A lone proline lies in a loop among the phenylalanines of this site, where strands and helices of the target come together. The target is a TrmB C-terminal domain-containing transcription regulator from Halomicrobium, and the binder is a 123-residue nanobody, numbered sequentially rather than by an antibody scheme. Every structure and outcome here is computed, not measured.

Target: MTVDTEVFERDAILDRVRELADSAVSEVALSVPHTVLPELDATLSAAVDRGLLVLVLVWDPPHDERSKHELPSLAGRSTVARRSQDIAPVFCCVDNERGLIGNGSSITDDGSDDVATTFDFQEVAHGLYRDFVTNFWMFASEIHARAVPELPVAYDGIRHAVTNVALCLRDEVAIRCRATGRDPETGAKRTVDGRVLNVHQRMVYPASSSLPIENSILVEDDGRQWIGGPHAVLEDVAAERLSLRRA

Starting binder: QVQLQESGGGLVQAGDSLRLSCAASGRTISLYTMGWFRQAPGKEREFVAASGLQTYYADSVKGRFTISRNNAKNTVYLQMNSLKPEDTAVYYCVAELLGFSSIPSEDSGSAYWGQGTQVTVSS

Modelled complex:
């Protein structure tokens, strides 16, 4: 069986985006022109309803100045949405493992070549997500962020946990975080559980890190402990699971 | 790991056309920005063309050269038309993981390079 790594035509690309997002179990990162948002509405709403982290970057397609006056609402269709000042690639990455990427003129109505390339290797997904953040997300304007989530909530991913911590801290909601994982230096099993003091992130305003992809949570648990993701090397815990609850 | 092997170089007359090929192995090129650089004797290596999310050309070759790719054959091509003596150089194929950047970075250390193929254009 031959796996098709290229997807041609606007509608097929959008079908693949819907298939990817529908298959996601933890995260969706999406970059699209605003003109296709109505066609992704049900998919994005379902992803939010499943409790996923849904990051949406929207931008204006080439030569479409009239559409700048009105955007569809992204409440209920994203966790955080931003609007890029620049045309960005078409991008969908799910669970930090697989997705597609295409030219910024793809899936627009201008009749250009519509093609996207699919990927399903974690190494590729990590690099493309980093580029998505460093080249576009961090410079884009926040146009939506969800309300503080109902707690308690458990997370498999550091990005989702950090985003919700940031939303809680922004609204001055006191929270505690429990993280289980490993000591980055020794590999020994490690658990921390404490009151959240701070967060490093650039997903929601205000940003709390000068580094574009730093995601960590500071807790008080018999001293200050930094919680990072499962591949953390600088934090005190490389977390495999996290939960948040009200303090 | 990506390995690149160029072919199609040679000696031609000014005004002729030549097509370079670069066969890749180890990984599918569909995930890579593929490009061509060239280096004339005594000069620094310079960008020629790249095919990634978008296609880019150096000003000196726009309208004369065309980069293309066949992902099924894992091969990238450089069609060189209206060749001039100043196009004489060793032409290198390059691959860098597909990203939001447009042109492979000569200094990145993350790019894979071929051995090069000589193109000589006589008057």
């Amino acid at each position: 069986m031959t796996v098709d790594t290229e997807v041609f035509e606007r509608d097929a690309i959008l079908d693949r985006v819907r298939e990817l997002a529908d298959s996601a179990v933890s995260e969706v990162a999406l970059s699209v022109p605003h003109t296709v948002l109505p066609e992704l509405d049900a998919t994005l709403s379902a992803a939010v309803d499943r409790g996923l982290l849904v990051l949406v970057l929207v931008w204006d397609p080439p030569h479409d100045e009239r559409s700048k006056h009105e955007l569809p609402s992204l409440a209920g269709r994203s966790t955080v949405a931003r609007r890029s000042q620049d045309i960005a690639p078409v991008f969908c990455c799910v669970d930090n493992e697989r997705g597609l990427i295409g030219n910024g003129s793809s899936i627009t109505d201008d009749g250009s070549d519509d093609v996207a390339t699919t990927f399903d290797f974690q190494e590729v997904a990590h690099g493309l997500y980093r580029d998505f953040v460093t080249n576009f997300w961090m410079f884009a304007s926040e146009i939506h962020a969800r309300a503080v989530p109902e707690l308690p909530v458990a997370y498999d991913g550091i990005r989702h946990a950090v985003t919700n911590v940031a939303l809680c801290l922004r609204d001055e909601v006191a929270i505690r975080c429990r993280a289980t994982g490993r000591d980055p230096e020794t590999g020994a099993k490690r658990t921390v559980d404490g009151r959240v003091l701070n967060v490093h992130q650039r997903m929601v305003y205000p940003a709390s890190s000068s580094l574009p992809i730093e995601n960590s949570i500071l807790v008080e648990d018999d001293g200050r402990q930094w919680i990072g993701g499962p591949h953390a090397v600088l934090e005190d815990v490389a977390a495999e699971r996290l939960s948040l609850r009200r303090a | 790991q990506v390995q690149l092997q160029e072919s199609g170089g040679g000696l031609v007359q000014a005004g002729d056309s030549l097509r370079l090929s670069c066969a890749a192995s180890g990984r599918t090129i569909s995930l890579y920005t593929m490009g061509w650089f060239r280096q004339a004797p005594g000069k620094e290596r310079e960008f020629v063309a790249a095919s990634g999310l978008q296609t880019y050309y150096a000003d000196s070759v726009k309208g004369r050269f065309t980069i293309s790719r066949n992902n099924a054959k894992n091969t990238v091509y450089l069609q060189m038309n209206s060749l001039k003596p100043e196009d004489t150089a060793v032409y290198y194929c390059v691959a860098e993981l597909l990203g939001f950047s447009s042109i492979p970075s000569e200094d990145s250390g993350s790019a894979y390079w071929g051995q090069g193929t000589q193109v000589t254009v006589s008057s």

Each variant is made from, and compared with, the incumbent, the best design so far. Mutations always refer to the binder.

## L31T

In CDR1, L31 rests against the target's F119 and F121. With L31T, the binder is predicted to bind less readily. No reliable pose emerges, but the smaller, more polar threonine presumably covers those rings less well.

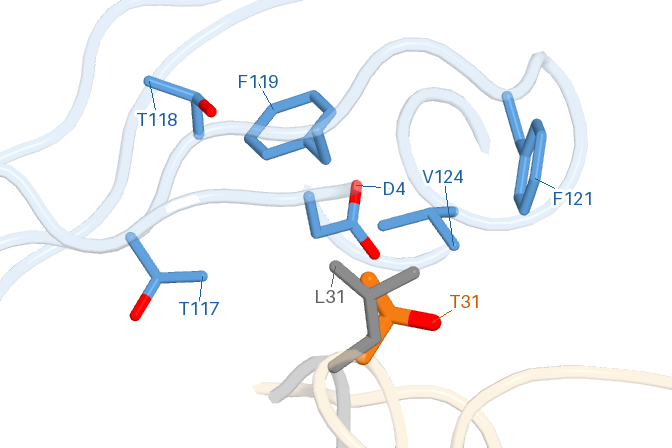
L31T near target F119 and F121, with the old side chain gray, the new one orange and target residues blue. In every panel, a dashed line is a polar contact in that particular model; only those that persist from model to model count as bonds in the text.

## R27P

R27, also in CDR1, only grazes the target's E123. Carrying R27P, the binder is probably weaker than the incumbent. Its placement is uncertain; proline may cost a favorable charge near the glutamate, or constrain the loop.

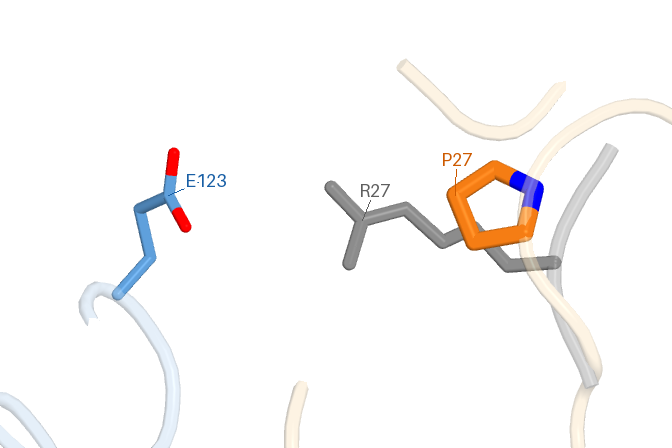
R27P beside target E123.

## L31D

Aspartate now replaces the leucine that lies against target F119 and F121. The L31D mutation severely compromises predicted affinity, and the model cannot settle on a pose. A carboxylate against aromatic rings would shed water for little return, which could explain why it fares worse than threonine.

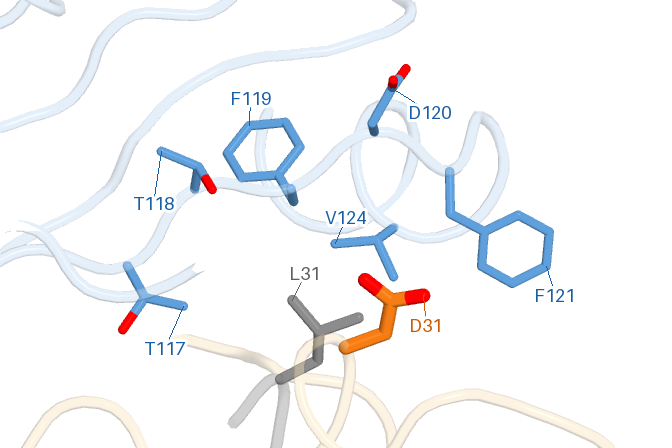
L31D with target F119, D120 and F121.

## S101V

In CDR3, S101 makes glancing contact with N135 on a target helix. The S101V variant's computed affinity increases, and it becomes the incumbent. Valine sits properly against N135, so a little extra nonpolar bulk seems to fill space that serine leaves open.

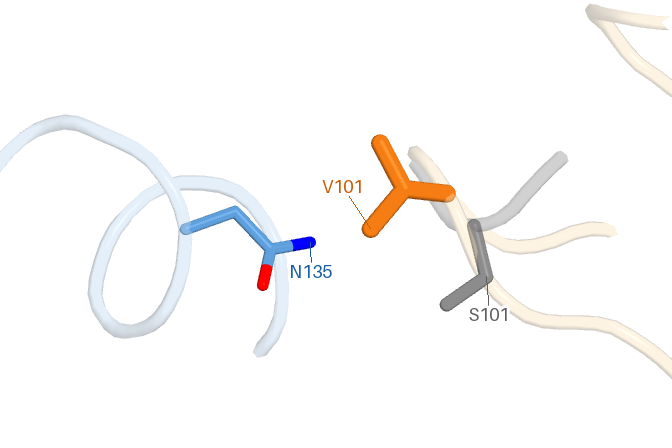
S101V beside target N135.

## L98Y and V101I

Both mutations enlarge CDR3 side chains: L98 brushes target I101 and L128, while the binder's V101 leans on target N135. In the modelled complex, the pair is strongly affinity-reducing. There is no dependable pose. Crowding is plausible, but either mutation could be responsible.

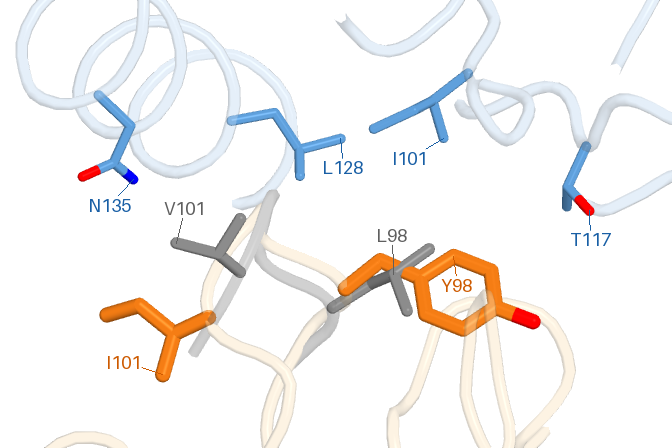
L98Y and V101I with target I101, T117, L128 and N135.

## F100H

F100 of CDR3 occupies a pocket lined by target P89, F91, I101, L128, D131, F132 and F136, and its backbone hydrogen-bonds to D131. Given F100H, the binder is expected to bind far less readily, and it finds no convincing pose. Histidine keeps a ring, but its polar nitrogens probably suit this largely hydrophobic lining poorly.

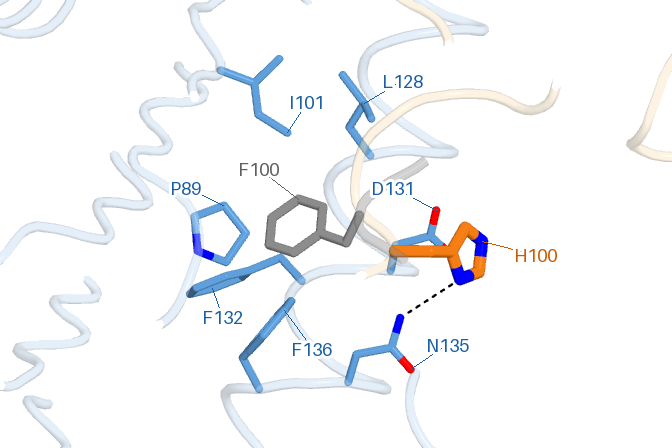
F100H among target P89, I101, L128, F132 and F136.

## S30I and L53Y

S30 in CDR1 skims target D4 and T117. L53 in CDR2 nestles against target P89, I101 and G102, with a backbone hydrogen bond to N103. Carrying S30I and L53Y, the binder is predicted to be much weaker than the incumbent. The pose is unresolved; tyrosine may be too large for leucine's niche, though S30I could contribute.

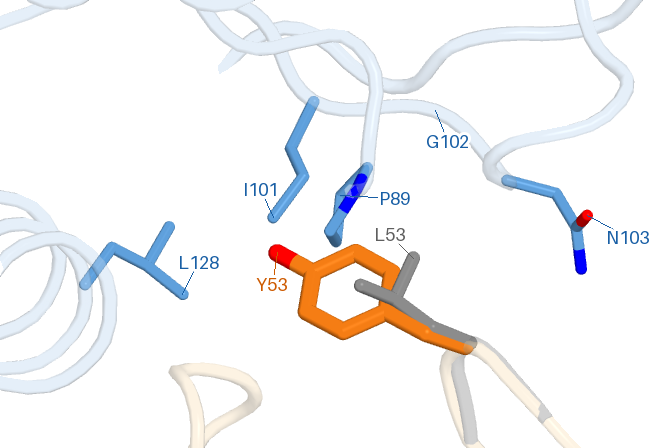
L53Y, laid onto the earlier design's pose, near target P89, I101, G102 and N103.

## V101F

The binder's V101, lying against target N135, becomes aromatic. The V101F mutation sharply cuts modelled affinity. The ring reaches both N135 and F136, but binder L53 loses target P89, G102 and its hydrogen bond to N103. The added bulk apparently shifts the binder, gaining a local contact at the expense of CDR2.

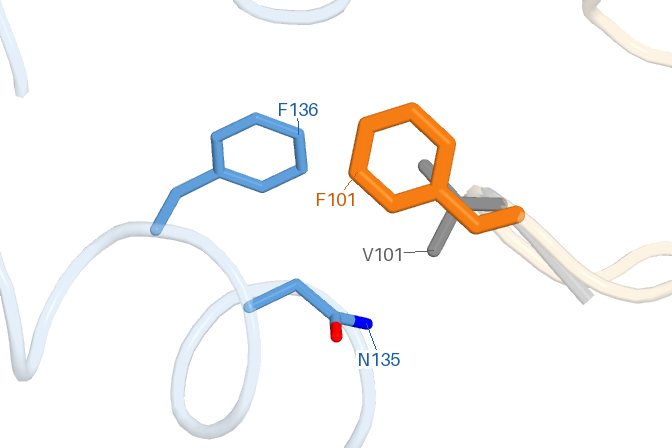
V101F beside target N135 and F136.

## S30Y

S30, in light contact with target D4 and T117, is replaced by tyrosine alone. The S30Y variant's predicted affinity decreases. The ring meets target T5, but binder L53 leaves P89, binder L97 leaves V124, and the framework's N71 loses its hydrogen bond to target E6. A large, rigid side chain here seems to pry the interface out of register.

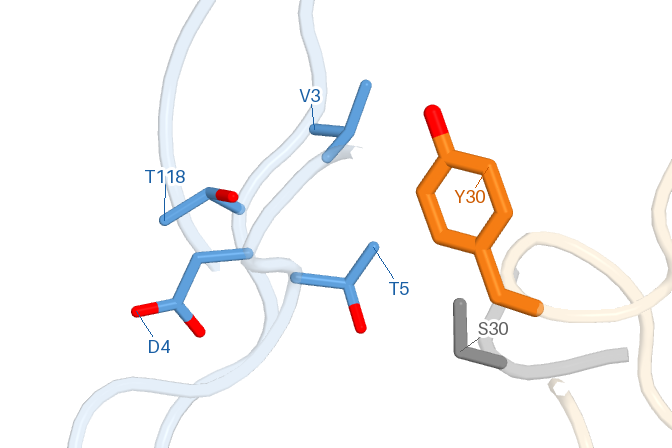
S30Y with target V3, D4, T5 and T118.

## I29L and Q54S

Neither I29 in CDR1 nor Q54 in CDR2 has a steady contact with the target. Together, I29L and Q54S are about affinity-neutral in the model, so the incumbent stays. L29 still makes no lasting contact, while S54 hydrogen-bonds to target N103. That bond may merely replace one to water.

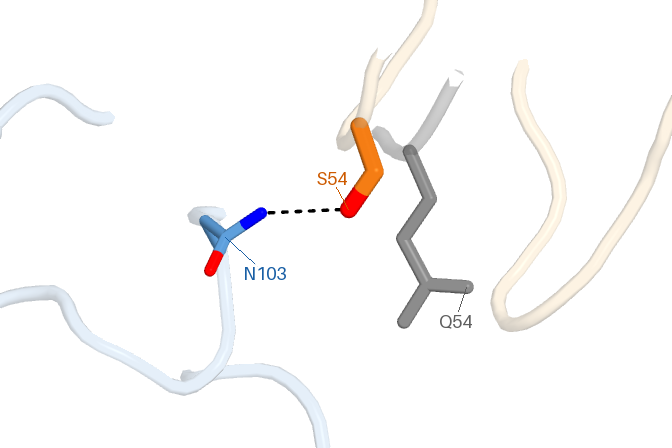
Q54S beside target N103.

## Q54R

Q54, still without a consistent partner, now becomes arginine. With Q54R, the binder is predicted to bind far less readily and has no trustworthy pose. Since the glutamine has no steady contact to lose, the contacts do not explain this result.

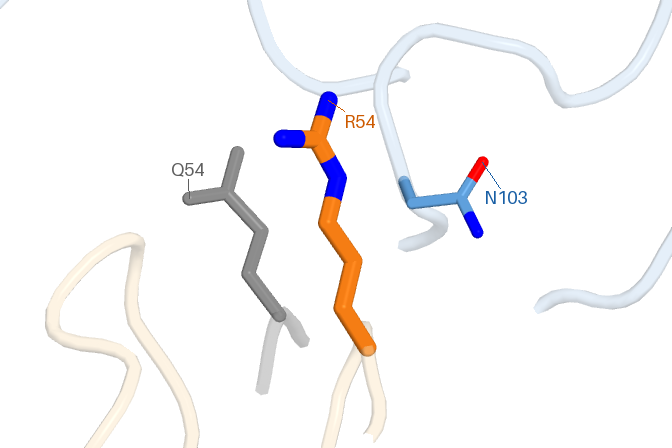
Q54R near target N103.

## R27L, S30T, Q54Y and L97K

These mutations span all three CDRs. R27 grazes target M1 and F121, S30 grazes D4 and T117, Q54 has no steady partner, and L97 lies against target E123 and V124. Carrying all four, the binder is probably far weaker than the incumbent. With no reliable pose and so many changes, no single mutation can be blamed.

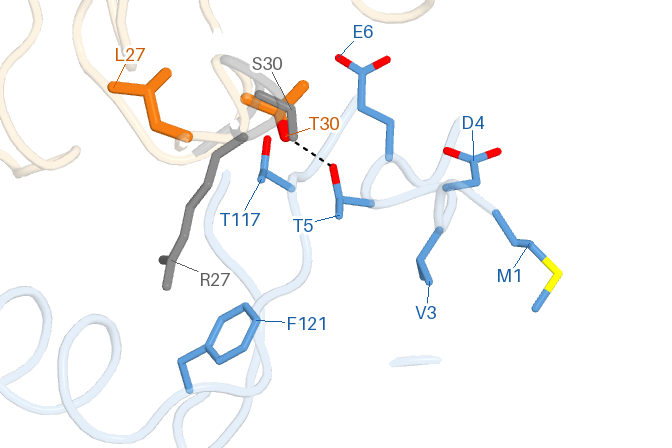
S30T and R27L with target M1, D4, T117 and F121.

## T28V and F100L

T28 in CDR1 makes no steady contact, whereas F100 fills the pocket around target F91, L128 and F132. The T28V and F100L mutations badly compromise computed affinity, leaving the pose uncertain. Leucine is hydrophobic, but its short, branched shape may fit the pocket poorly. An effect of T28V cannot be excluded.

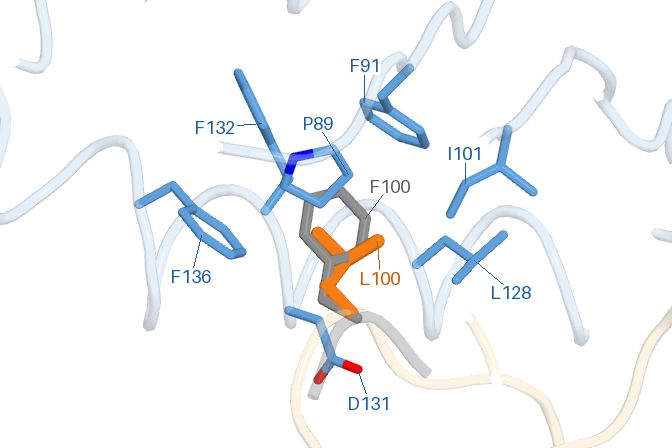
F100L among target P89, F91, L128, F132 and F136.

## G52S and F100M

G52 in CDR2, which has no steady target contact, changes along with the pocket residue F100. This variant's predicted affinity increases, and it becomes the incumbent. M100 keeps all of phenylalanine's contacts, including the backbone hydrogen bond to target D131, while S52 gains none that persist. Flexible, unbranched methionine may mold itself to the pocket, although serine could help by shaping CDR2. The contacts do not separate the two.

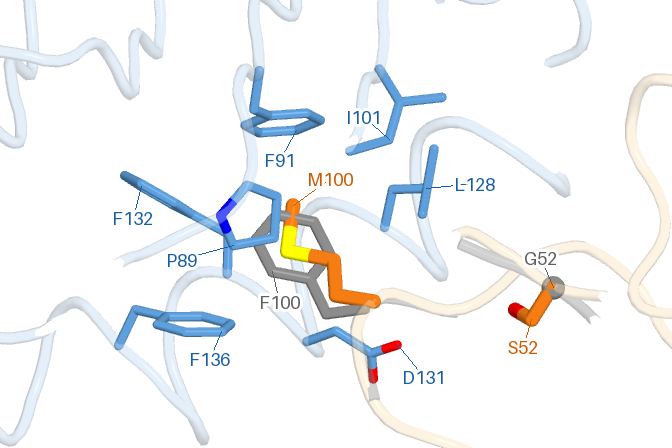
F100M and G52S with target P89, F91, L128, D131 and F132.

## S30L, L31T, S52G and Q54Y

In the new incumbent, S30 hydrogen-bonds to target T5, L31 lies against T117, F119 and F121, S52 has no steady partner, and Q54 brushes N103. In the modelled complex, the four mutations together are affinity-enhancing, and this variant takes over.

L30 now lies along target D4, T5 and E6, T31 meets D4 and V124, and binder T28 also reaches D4. Y54 rests against target N103 and hydrogen-bonds to the backbone of G104, while the restored G52 makes no steady contact. L31T is unfavorable alone and Q54Y belongs to an earlier losing set, so context evidently matters. Perhaps L30 gives CDR1 a new hold that makes leucine at 31 dispensable, but no mutation is isolated here.

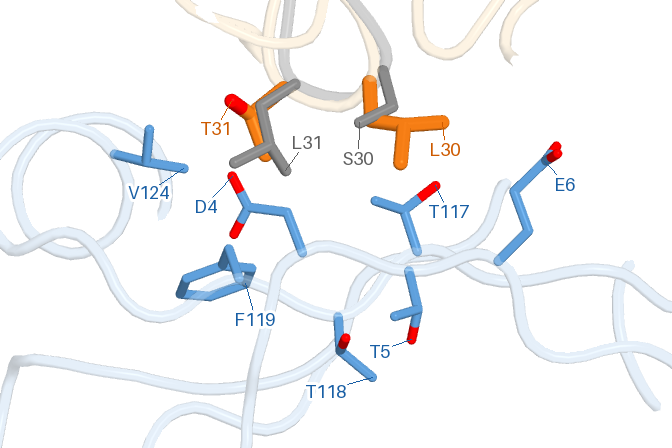
L31T and S30L with target D4, T5, E6, F119 and V124.

## R27I, T31D, L53D and L97T

R27 now lies against target F121, T31 against D4 and V124, and L97 against E123. L53 contacts target P89, I101, G102 and N103, keeping its backbone hydrogen bond. With R27I, T31D, L53D and L97T, the binder is expected to bind far less readily, and no clear pose emerges. D31 may repel target D4, and D53 would put charge in a nonpolar niche, but the individual effects are unknown.

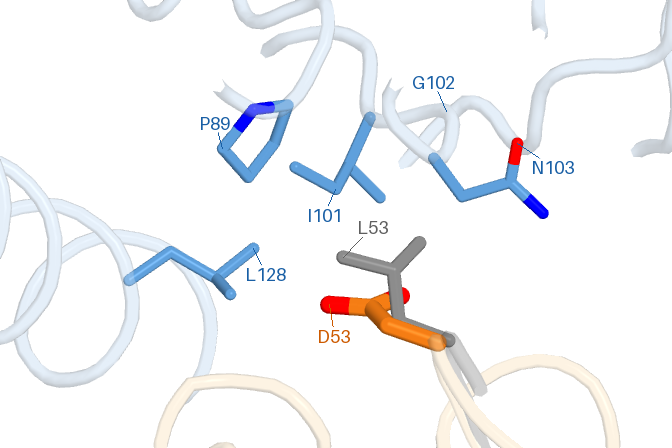
L53D, laid onto the earlier design's pose, near target P89, I101, G102 and N103.

## What the target wants

The best design carries S30L, L31T, Q54Y, F100M and S101V. It is predicted to bind far better than the start, with a confidently modelled interface.

Final binder: QVQLQESGGGLVQAGDSLRLSCAASGRTILTYTMGWFRQAPGKEREFVAASGLYTYYADSVKGRFTISRNNAKNTVYLQMNSLKPEDTAVYYCVAELLGMVSIPSEDSGSAYWGQGTQVTVSS

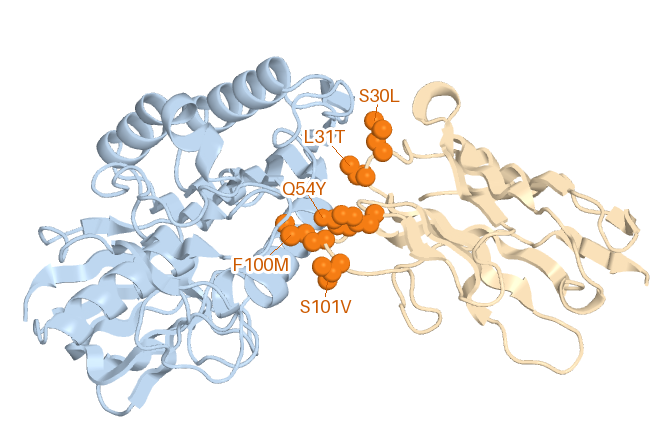
The final complex, with the target pale blue, the binder pale orange and side chains that differ from the start as orange spheres.

The predictions favor a hydrophobic anchor at binder position 100, in the pocket around target F91, L128 and F132. Methionine or phenylalanine serves; histidine does not, and leucine is doubtful. Beside it, position 101 prefers a compact valine against target N135 and F136.

In CDR2, the favored arrangement keeps L53 against target P89 and I101, its backbone bonded to N103, with Y54 reaching G104. In CDR1, L30 and T31 work as part of that same combination, gathering around target D4; otherwise, leucine is preferred at 31. Binder R27, N71 and L97 remain at target F121, E6 and E123 respectively.

The predictions argue against aspartate at 31, arginine at 54, proline at 27, and bulky rings at 30 or 101, where a new contact comes with losses elsewhere in the interface.